# Changing an antibody Fv against an ACT domain-containing protein

## The starting design

The starting design was an antibody Fv modelled against an ACT domain-containing protein from Oscillospiraceae. All structures and shifts in binding were computed, not measured.

Target: MKFRLTIDIDELNYAQAIRAILPFVKKEDIPLPEMVLSAAESPGVLENFLKFIPREKQDELILKTFDKNKVRIIAKAHRTAAKYGVDMKISDVSLEERTDDVIVY

Starting design: VH: EVKLVESGGGLVQPGGSLTLSCATSGFSVKLRNMYWVRQTPEKRLEWVAYIRRGKGNKYYSDAVKGRFTISRDNAKNTLFLQMSRLKSEDTAVYYCARTRGSPLRYWGQGTSVTVSS VL: DVVMTQTPLSLPVSLGDQASISCRSSQSLLNSRGNNLLHWYLQKPGQSPKLLIYKASNRASGVPDRFSGSGSGTDFTLKISRVEAEDLGVYFCSQNIQTPRVTFGGGTKLEIK

In silico complex, binder last:
């Protein structure tokens, strides 16, 4: 049997999410200025930068960053599952804006 | 800034074909659910087609199913509507649109399609 | 399909008047998360529709506070407390309780007496 897991996230802190993936990704795969990325570990740097760009661009940044780094995210998920003794093959992950409607397939 | 620009409308004979384009900017068309909606000469708004983000599952209204095809070119950031076997009732202004949250938040200016002999 | 019925079809007003537009749906638009998936759009002459109110009562960015939405389930109302010239045009309600199926009301033309 094949499975689909869906996770609903009500709030996501974009600065924390970007900071958490920095050790696992190439900086070129994050659409932010290199100066901002180089200082991203300092408290407030990412947060301050994000405040000055429109929310639509912040949303696009998160979606693009996730999409460009899917392979590394899947690899991390496999490593985490292995720590709990679970052998699985993940074919895809995706992040999308959740709407409140029901999608009819 | 999110921008949607439709093009390719015109006058077509019944039974003819036409392809509409929607040039998008300010977002990645691959990562968003996209819609075609039309406005009839009587000013009624009707959903036409939908393409889901990512793998791009496609859905159509009953009025156009089997005749119209929605597609996109992710590299060009462009949405398409291929229309075939056009009927007089397909005469409308065609809009591409994108949601934000739940509503259709962003609309293009529209492109006019007239199907007339 | 969910049928959307708007009344009135035409609403003549004087500038400064209060205006009220009704939208009724053939099915409840209240989803399992407690949101009413009913939206209001304004289409000015020669323009595409523009979002005014989403999820029954939330004003879109840049929409003046003289616009308010109310209602739940099957009955919804858009109110304009003081009509200005820029408010003239056609108002549509819309529902999307089951993506991708979107339906619209027939429209209400707000016009000067």
């Amino acid at each position: 049997m094949k499975f689909r897991l869906t996770i609903d996230i009500d709030e996501l802190n974009y600065a924390q999410a970007i900071r958490a993936i920095l050790p696992f990704v190439k900086k070129e795969d994050i659409p932010l200025p290199e100066m901002v990325l180089s200082a991203a570990e300092s408290p407030g740097v990412l947060e301050n930068f994000l405040k000055f760009i429109p929310r639509e661009k912040q949303d696009e940044l998160i979606l693009k960053t996730f999409d460009k780094n899917k392979v590394r995210i899947i690899a991390k998920a496999h490593r985490t599952a292995a720590k709990y003794g679970v052998d699985m093959k993940i074919s895809d992950v995706s992040l999308e804006e959740r709407t409140d409607d029901v999608i009819v397939y | 800034e999110v921008k949607l620009v439709e093009s390719g409308g015109g006058l077509v004979q019944p039974g003819g074909s036409l392809t509409l384009s929607c040039a998008t900017s300010g977002f990645s068309v691959k990562l968003r659910n996209m819609y075609w909606v039309r406005q009839t000469p009587e000013k009624r708004l009707e959903w036409v087609a939908y393409i889901r983000r990512g793998k791009g599952n496609k859905y159509y209204s009953d009025a156009v199913k089997g005749r119209f095809t929605i597609s996109r070119d992710n590299a060009k950031n462009t949405l398409f509507l291929q229309m075939s076997r056009l009927k007089s009732e397909d005469t409308a202004v065609y809009y591409c649109a994108r949601t934000r949250g739940s509503p259709l938040r962003y609309w293009g200016q529209g492109t006019s399609v007239t199907v007339s002999s | 399909d969910v049928v959307m019925t708007q009344t009135p079809l035409s609403l003549p007003v004087s500038l400064g008047d209060q205006a009220s537009i009704s939208c009724r749906s053939s099915q409840s638009l209240l989803n399992s998360r407690g949101n009413n998936l009913l939206h209001w759009y304004l289409q000015k002459p020669g323009q595409s529709p523009k979002l005014l109110i989403y999820k029954a009562s939330n004003r879109a960015s840049g929409v003046p506070d003289r616009f308010s939405g109310s209602g739940s389930g099957t009955d919804f109302t858009l109110k304009i407390s003081r009509v200005e010239a820029e408010d003239l045009g056609v108002y549509f309600c819309s529902q999307n309780i089951q993506t991708p199926r979107v339906t619209f009301g027939g429209g209400t033309k707000l016009e000067i007496k």

Numbering is sequential along each chain. Antibody residues are marked VH or VL, and unmarked residues belong to the target.

The Fv sat across two acidic surfaces. On a helical stretch, VH Arg98 and VH Arg100 formed salt bridges with Glu56, while VH Leu31 lay against Leu63, Lys64 and Asp67. Along the C-terminal tail, VH Arg52 paired with Glu96 and VL Lys55 with Asp100, and VL Thr99 made backbone hydrogen bonds with Val102 and Val104.

Each mutant was made from, and compared with, the best design so far, called the working design.

## VH p.Ser28Lys, p.Arg32Phe; VL p.Leu37Lys, p.Pro100Ala

VH Ser28 had hydrogen-bonded to Glu60, and VH Arg32 had bridged Glu56 and Glu97. VL Leu37 lay against Asp100 and Asp101, and VL Pro100 grazed Val104.

Computed binding went down sharply, and no reliable pose emerged. Losing the arginine's salt bridges may have contributed.

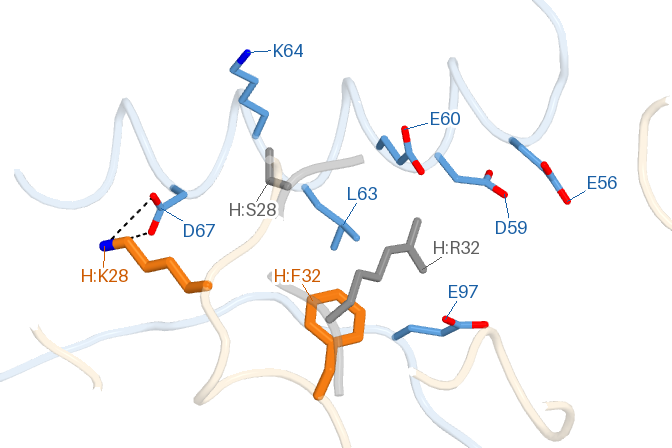
VH p.Arg32Phe and p.Ser28Lys near Glu56, Glu60 and Glu97, with old side chains gray, new ones orange and target residues blue. The close-ups each come from a single predicted structure, whose polar contacts are dashed; a bond that most other predictions lack is treated as absent in the text.

## VH p.Tyr59Met; VL p.Asn35Arg

VH Tyr59 had rested on Tyr105, and VL Asn35 had hydrogen-bonded to Asp100.

Predicted binding was essentially unchanged, so the working design stayed. The methionine met Val104 and the arginine paired with Asp100, apparently an even trade of contacts.

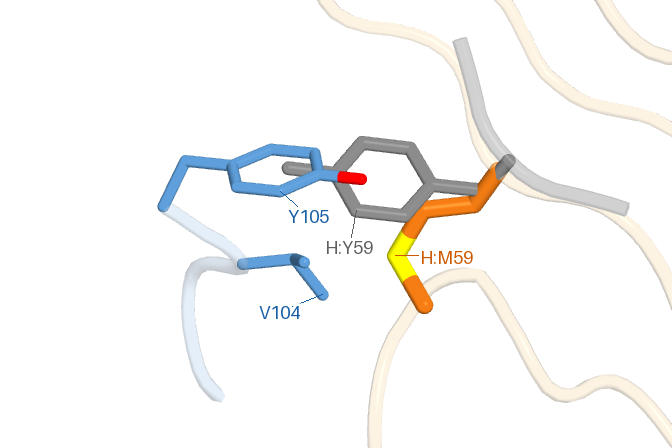
VH p.Tyr59Met beside Val104 and Tyr105.

## VH p.Leu31Trp, p.Arg53Lys, p.Gly101Trp; VL p.Leu37Lys

VH Leu31 had touched the helix, VH Arg53 had engaged Ser94 and Glu96, and the VH Gly101 backbone had bonded to Glu97. VL Leu37 contacted Asp100 and Asp101.

This mutant was expected to be a far weaker binder. It could not be placed reliably, perhaps because two tryptophans crowded the interface.

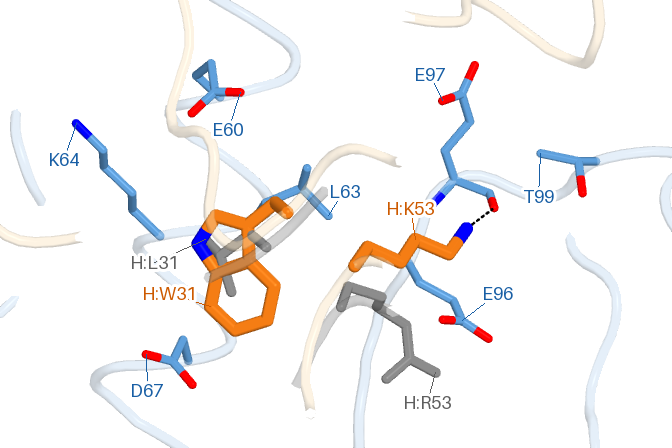
VH p.Leu31Trp and p.Arg53Lys with Leu63, Asp67 and Glu96.

## VH p.Arg32Ser; VL p.Thr99Ile

VH Arg32 had paired with Glu56 and Glu97. Besides its backbone bonds, VL Thr99 had hydrogen-bonded to Asp101 and touched Ile103.

Computed binding fell steeply, leaving the pose uncertain. Both changes removed polar groups facing acidic residues, and either could have been responsible.

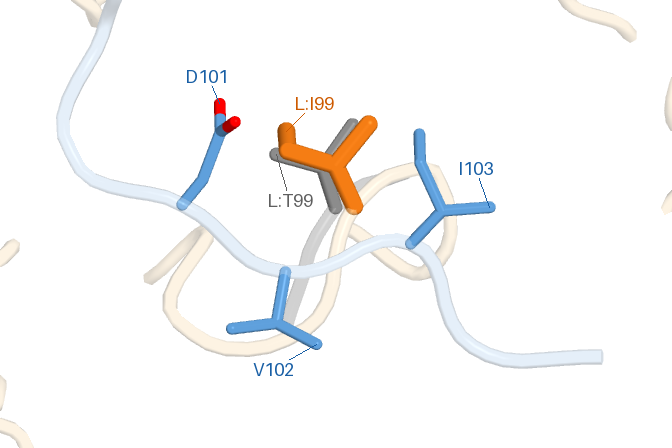
VL p.Thr99Ile beside Asp101, Val102 and Ile103.

## VH p.Leu31Arg, p.Arg100Tyr; VL p.Leu37Asn, p.Thr99Ile

VH Leu31 had lain on the helix, where VH Arg100 paired with Glu56 and Asp59. Both VL residues had contacted Asp101.

A much weaker binder was predicted. Without a dependable pose, the loss could not be traced to any one change.

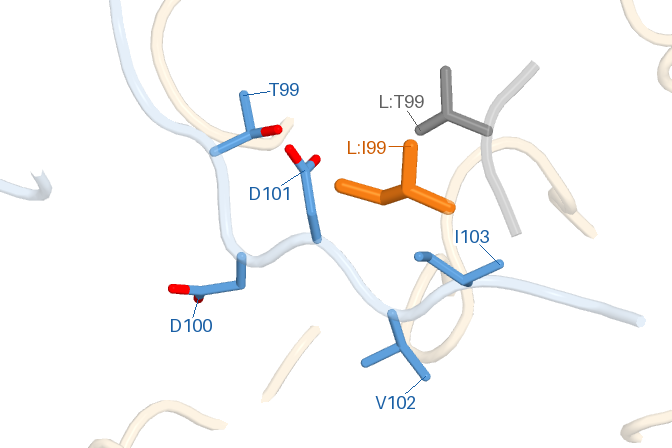
VL p.Thr99Ile along the target's Thr99 to Ile103.

## VH p.Gly26Lys, p.Phe27Asn, p.Asn57Leu, p.Arg100Thr

VH Gly26 and VH Phe27 had brushed the helix, VH Asn57 had no stable contact, and VH Arg100 had bridged Glu56 and Asp59.

Computed binding went far down, with no trustworthy pose. Threonine may have been too short to replace the arginine's contacts.

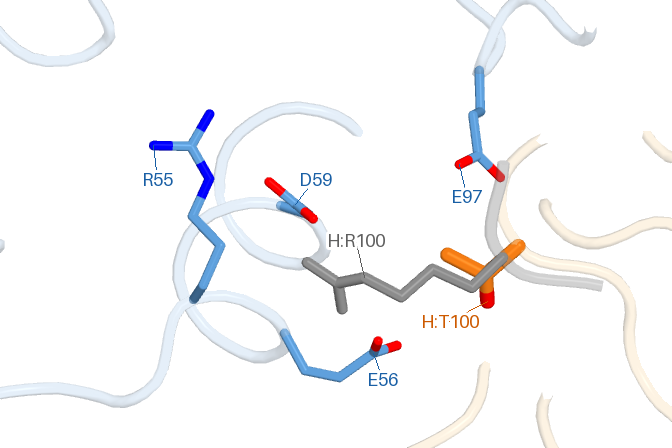
VH p.Arg100Thr, overlaid on the earlier pose, near Arg55, Glu56 and Asp59.

## VH p.Arg53Gln, p.Lys55Asn, p.Arg100Tyr, p.Gly101Asp

VH Arg53 had engaged Ser94 and Glu96, and VH Lys55 had grazed Asp92. VH Arg100 made its salt bridges close to the positive Arg55, and VH Gly101 bonded to Glu97.

Computed binding went up, and this became the working design. The glutamine lay against Glu96 and bonded to the Glu97 backbone, while the asparagine made no lasting contact. The tyrosine rested on Glu56 and hydrogen-bonded to Asp59. The aspartate kept the backbone bond to Glu97 despite their like charges. Relieving repulsion from Arg55 may have helped, although the same tyrosine had appeared in a mutant predicted to be much weaker.

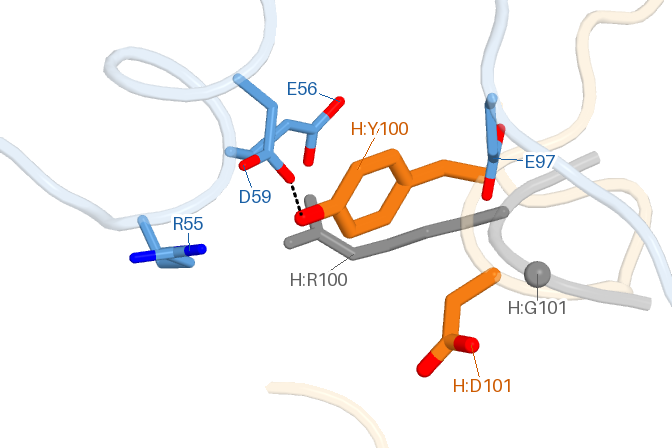
VH p.Arg100Tyr and p.Gly101Asp with Arg55, Glu56, Asp59 and Glu97.

## VH p.Lys30Tyr, p.Leu31Tyr, p.Pro103Ala

VH Lys30 had paired with Asp67 near Lys70, VH Leu31 had sat on the helix, and VH Pro103 lacked a steady partner.

The mutant was expected to be a weaker binder. VH Tyr31 kept the packing and hydrogen-bonded to Asp67, but VH Tyr30 lost contact. The missing salt bridge possibly outweighed the new bond.

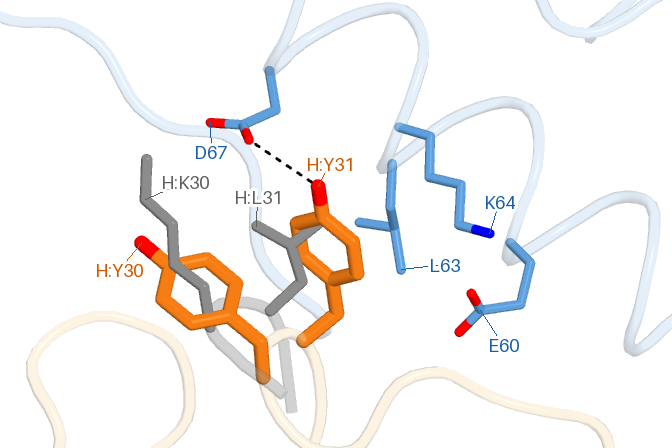
VH p.Leu31Tyr and p.Lys30Tyr beside Leu63, Lys64 and Asp67.

## VH p.Arg32Tyr, p.Tyr106Phe; VL p.Arg33Phe, p.Thr99Leu

VH Arg32 now bridged Glu60 and Glu97, and VL Arg33 paired with Asp100. VH Tyr106 hydrogen-bonded to Glu56, and VL Thr99 to Asp101.

Computed binding dropped greatly. VH Tyr32 touched Leu63, VH Phe106 touched Glu56, and both VL residues met Asp100, the phenylalanine only faintly. Packing seemed a poor substitute for polar bonds to these carboxylates.

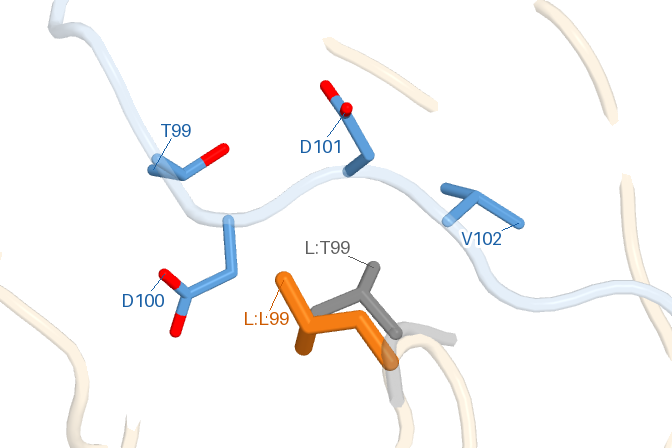
VL p.Thr99Leu near Asp100, Asp101 and Val102.

## VH p.Lys30Arg, p.Tyr100Glu

VH Lys30 had paired with Asp67, and VH Tyr100 had contacted Glu56 and Asp59.

Predicted binding went down. The arginine preserved the salt bridge, whereas the glutamate lost the tyrosine's contacts and put negative charge beside Glu56, making it the likelier cause.

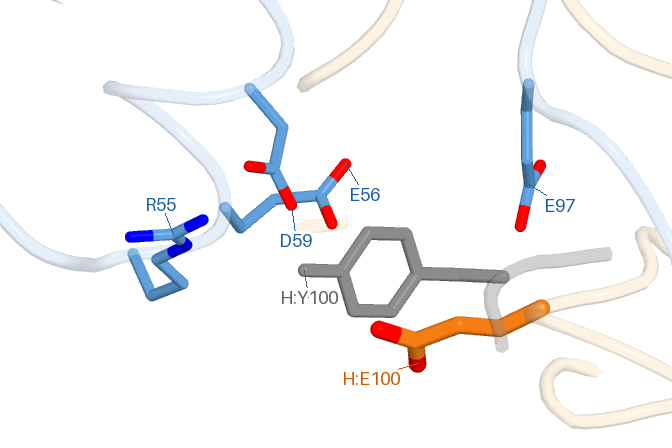
VH p.Tyr100Glu among Arg55, Glu56 and Asp59.

## VH p.Leu31Arg, p.Gln53Tyr; VL p.Gln98Leu

VH Leu31 had contacted Leu63, Lys64 and Asp67, VH Gln53 had engaged Glu96 and Glu97, and VL Gln98 had touched Val104.

The prediction was a far weaker binder with an unresolved pose. Arginine may have been ill suited beside Leu63 and Lys64, though it was not tested alone.

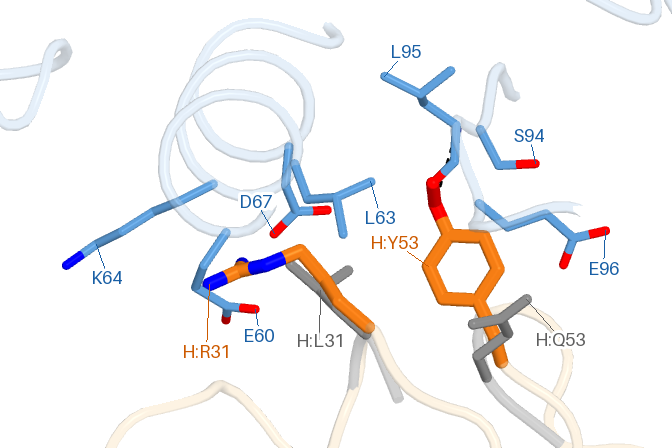
VH p.Leu31Arg and p.Gln53Tyr with Leu63, Lys64 and Glu96.

## VH p.Asn33Thr; VL p.Asn35Thr

VH Asn33 had only skimmed the target's Thr99, as VL Asn35 had Asp100.

This mutant was expected to be a stronger binder, and both changes were carried forward. Neither threonine held a steady contact, but VH Tyr50 and VH Tyr59 gained packing against Val102 while some contacts elsewhere lapsed. The benefit was presumably indirect.

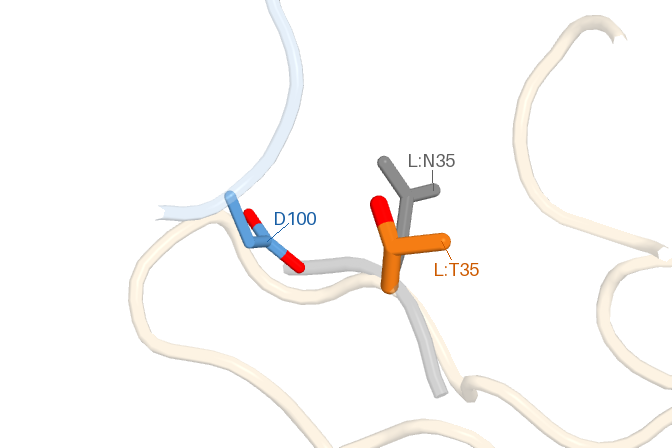
VL p.Asn35Thr near Asp100.

## VH p.Phe27Asn, p.Leu31Val; VL p.Leu37Thr, p.Thr99Arg

VH Phe27 had grazed Glu60, and VH Leu31 had rested on Leu63 and Asp67. VL Leu37 brushed Asp100, while VL Thr99 touched Val102 and bonded to the Ile103 backbone.

Computed binding went down heavily. The valine still met the helix and the arginine bonded along the tail, but the pose moved and VH Tyr50 and VH Tyr59 left Val102. These contacts did not clearly explain so large a loss.

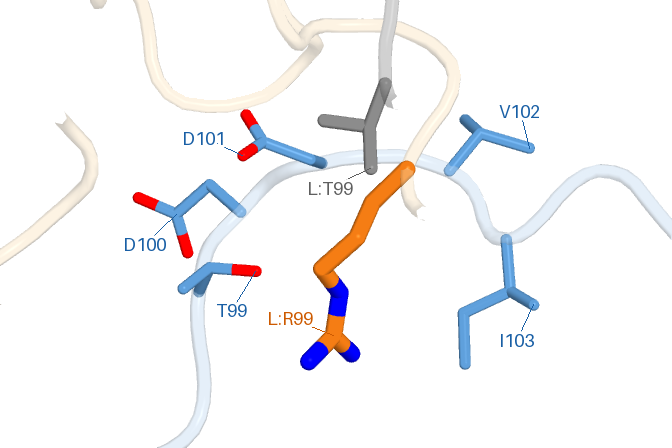
VL p.Thr99Arg along the target's Thr99 to Ile103.

## VH p.Tyr50Trp, p.Tyr59Leu, p.Tyr106Ala; VL p.Pro100Tyr

VH Tyr50, VH Tyr59 and VL Pro100 had gathered around Val102, and VH Tyr106 had bonded to Glu56.

A weaker binder was expected. The Fv shifted and none of the new residues kept a stable contact, so lost packing on the tail probably contributed.

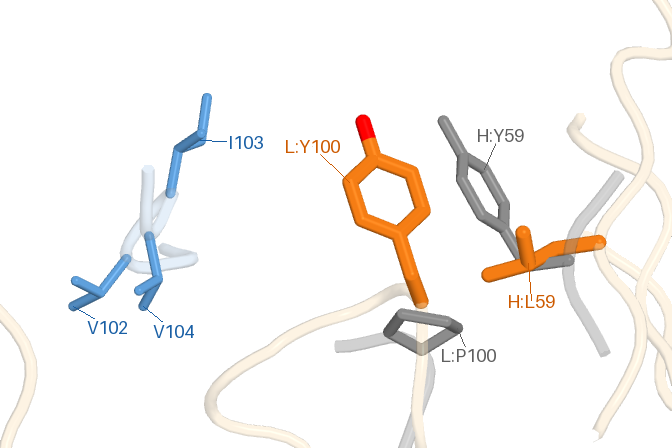
VL p.Pro100Tyr and VH p.Tyr59Leu near Val102, Ile103 and Val104.

## VH p.Gly54Asn, p.Ser102Thr, p.Tyr106Lys

VH Gly54 had lacked a steady contact, VH Ser102 had grazed Glu97, and VH Tyr106 had bonded to Glu56.

Computed binding rose, giving a new working design. The asparagine lay against Ser94 and hydrogen-bonded to Glu96, while the threonine and lysine had no lasting partners. VL Thr99 also regained its bond to Asp101. The asparagine's contacts were a plausible, though not isolated, source of the gain.

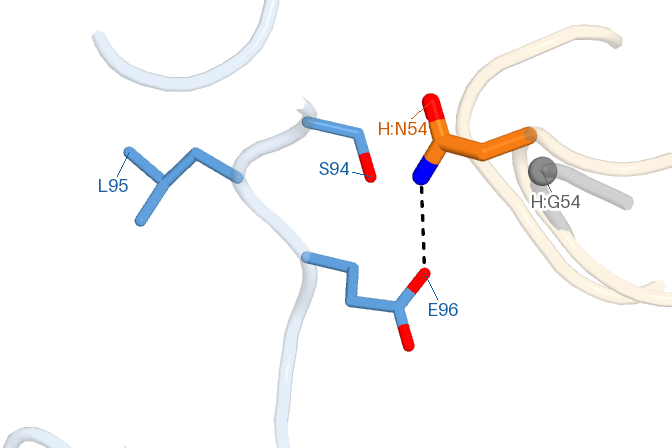
VH p.Gly54Asn beside Ser94, Leu95 and Glu96.

## VH p.Arg32Asn, p.Tyr100Lys; VL p.Asn31Phe

VH Arg32 had bridged Glu60 and Glu97, VH Tyr100 had engaged Glu56 and Asp59, and VL Asn31 had bonded to the Asp100 backbone.

Predicted binding fell sharply, and no convincing pose remained. Disturbing anchors on both helix and tail was a likely reason.

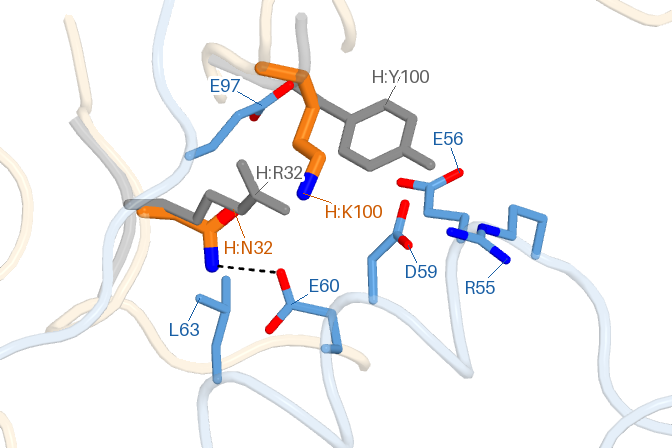
VH p.Tyr100Lys and p.Arg32Asn with Glu56, Asp59, Glu60 and Glu97.

## The final design and what the predictions favored

The best design was expected to be a far stronger binder than the start. It carried VH p.Asn33Thr, p.Arg53Gln, p.Gly54Asn, p.Lys55Asn, p.Arg100Tyr, p.Gly101Asp, p.Ser102Thr and p.Tyr106Lys, plus VL p.Asn35Thr.

Final design: VH: EVKLVESGGGLVQPGGSLTLSCATSGFSVKLRTMYWVRQTPEKRLEWVAYIRQNNGNKYYSDAVKGRFTISRDNAKNTLFLQMSRLKSEDTAVYYCARTYDTPLRKWGQGTSVTVSS VL: DVVMTQTPLSLPVSLGDQASISCRSSQSLLNSRGTNLLHWYLQKPGQSPKLLIYKASNRASGVPDRFSGSGSGTDFTLKISRVEAEDLGVYFCSQNIQTPRVTFGGGTKLEIK

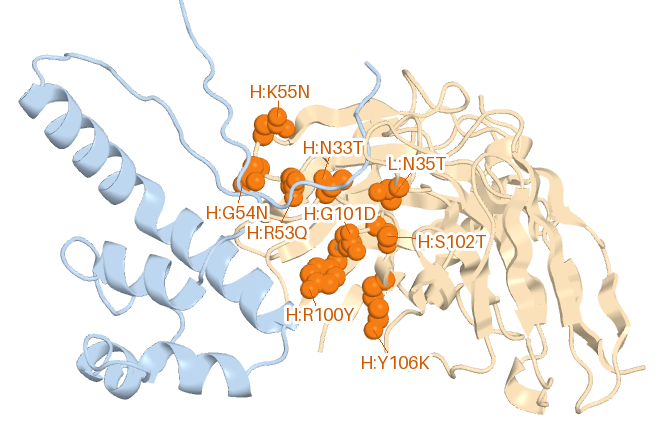
The final complex, with the target pale blue, the binder pale orange and side chains differing from the start as orange spheres.

The predictions favored positive charges at particular sites: VH Arg32 between Glu60 and Glu97, VH Arg98 at Glu56 and Glu60, VH Lys30 at Asp67, VH Arg52 at Glu96, and VL Arg33 and VL Lys55 at Asp100. Elsewhere, neutral hydrogen-bonding side chains suited this acidic target, with VH Gln53 and VH Asn54 around Glu96 and VH Tyr100 at Asp59. VH Leu31 supplied medium-sized hydrophobic packing on the helix, while VL Leu37 and the small, polar VL Thr99 held the tail.

Every mutant replacing VH Leu31, VH Arg32, VL Leu37 or VL Thr99 lowered computed binding, although always alongside other changes. The predictions therefore favored keeping those residues, and avoiding both a negative charge at VH position 100 and hydrophobic replacements for the polar partners of the target's carboxylates.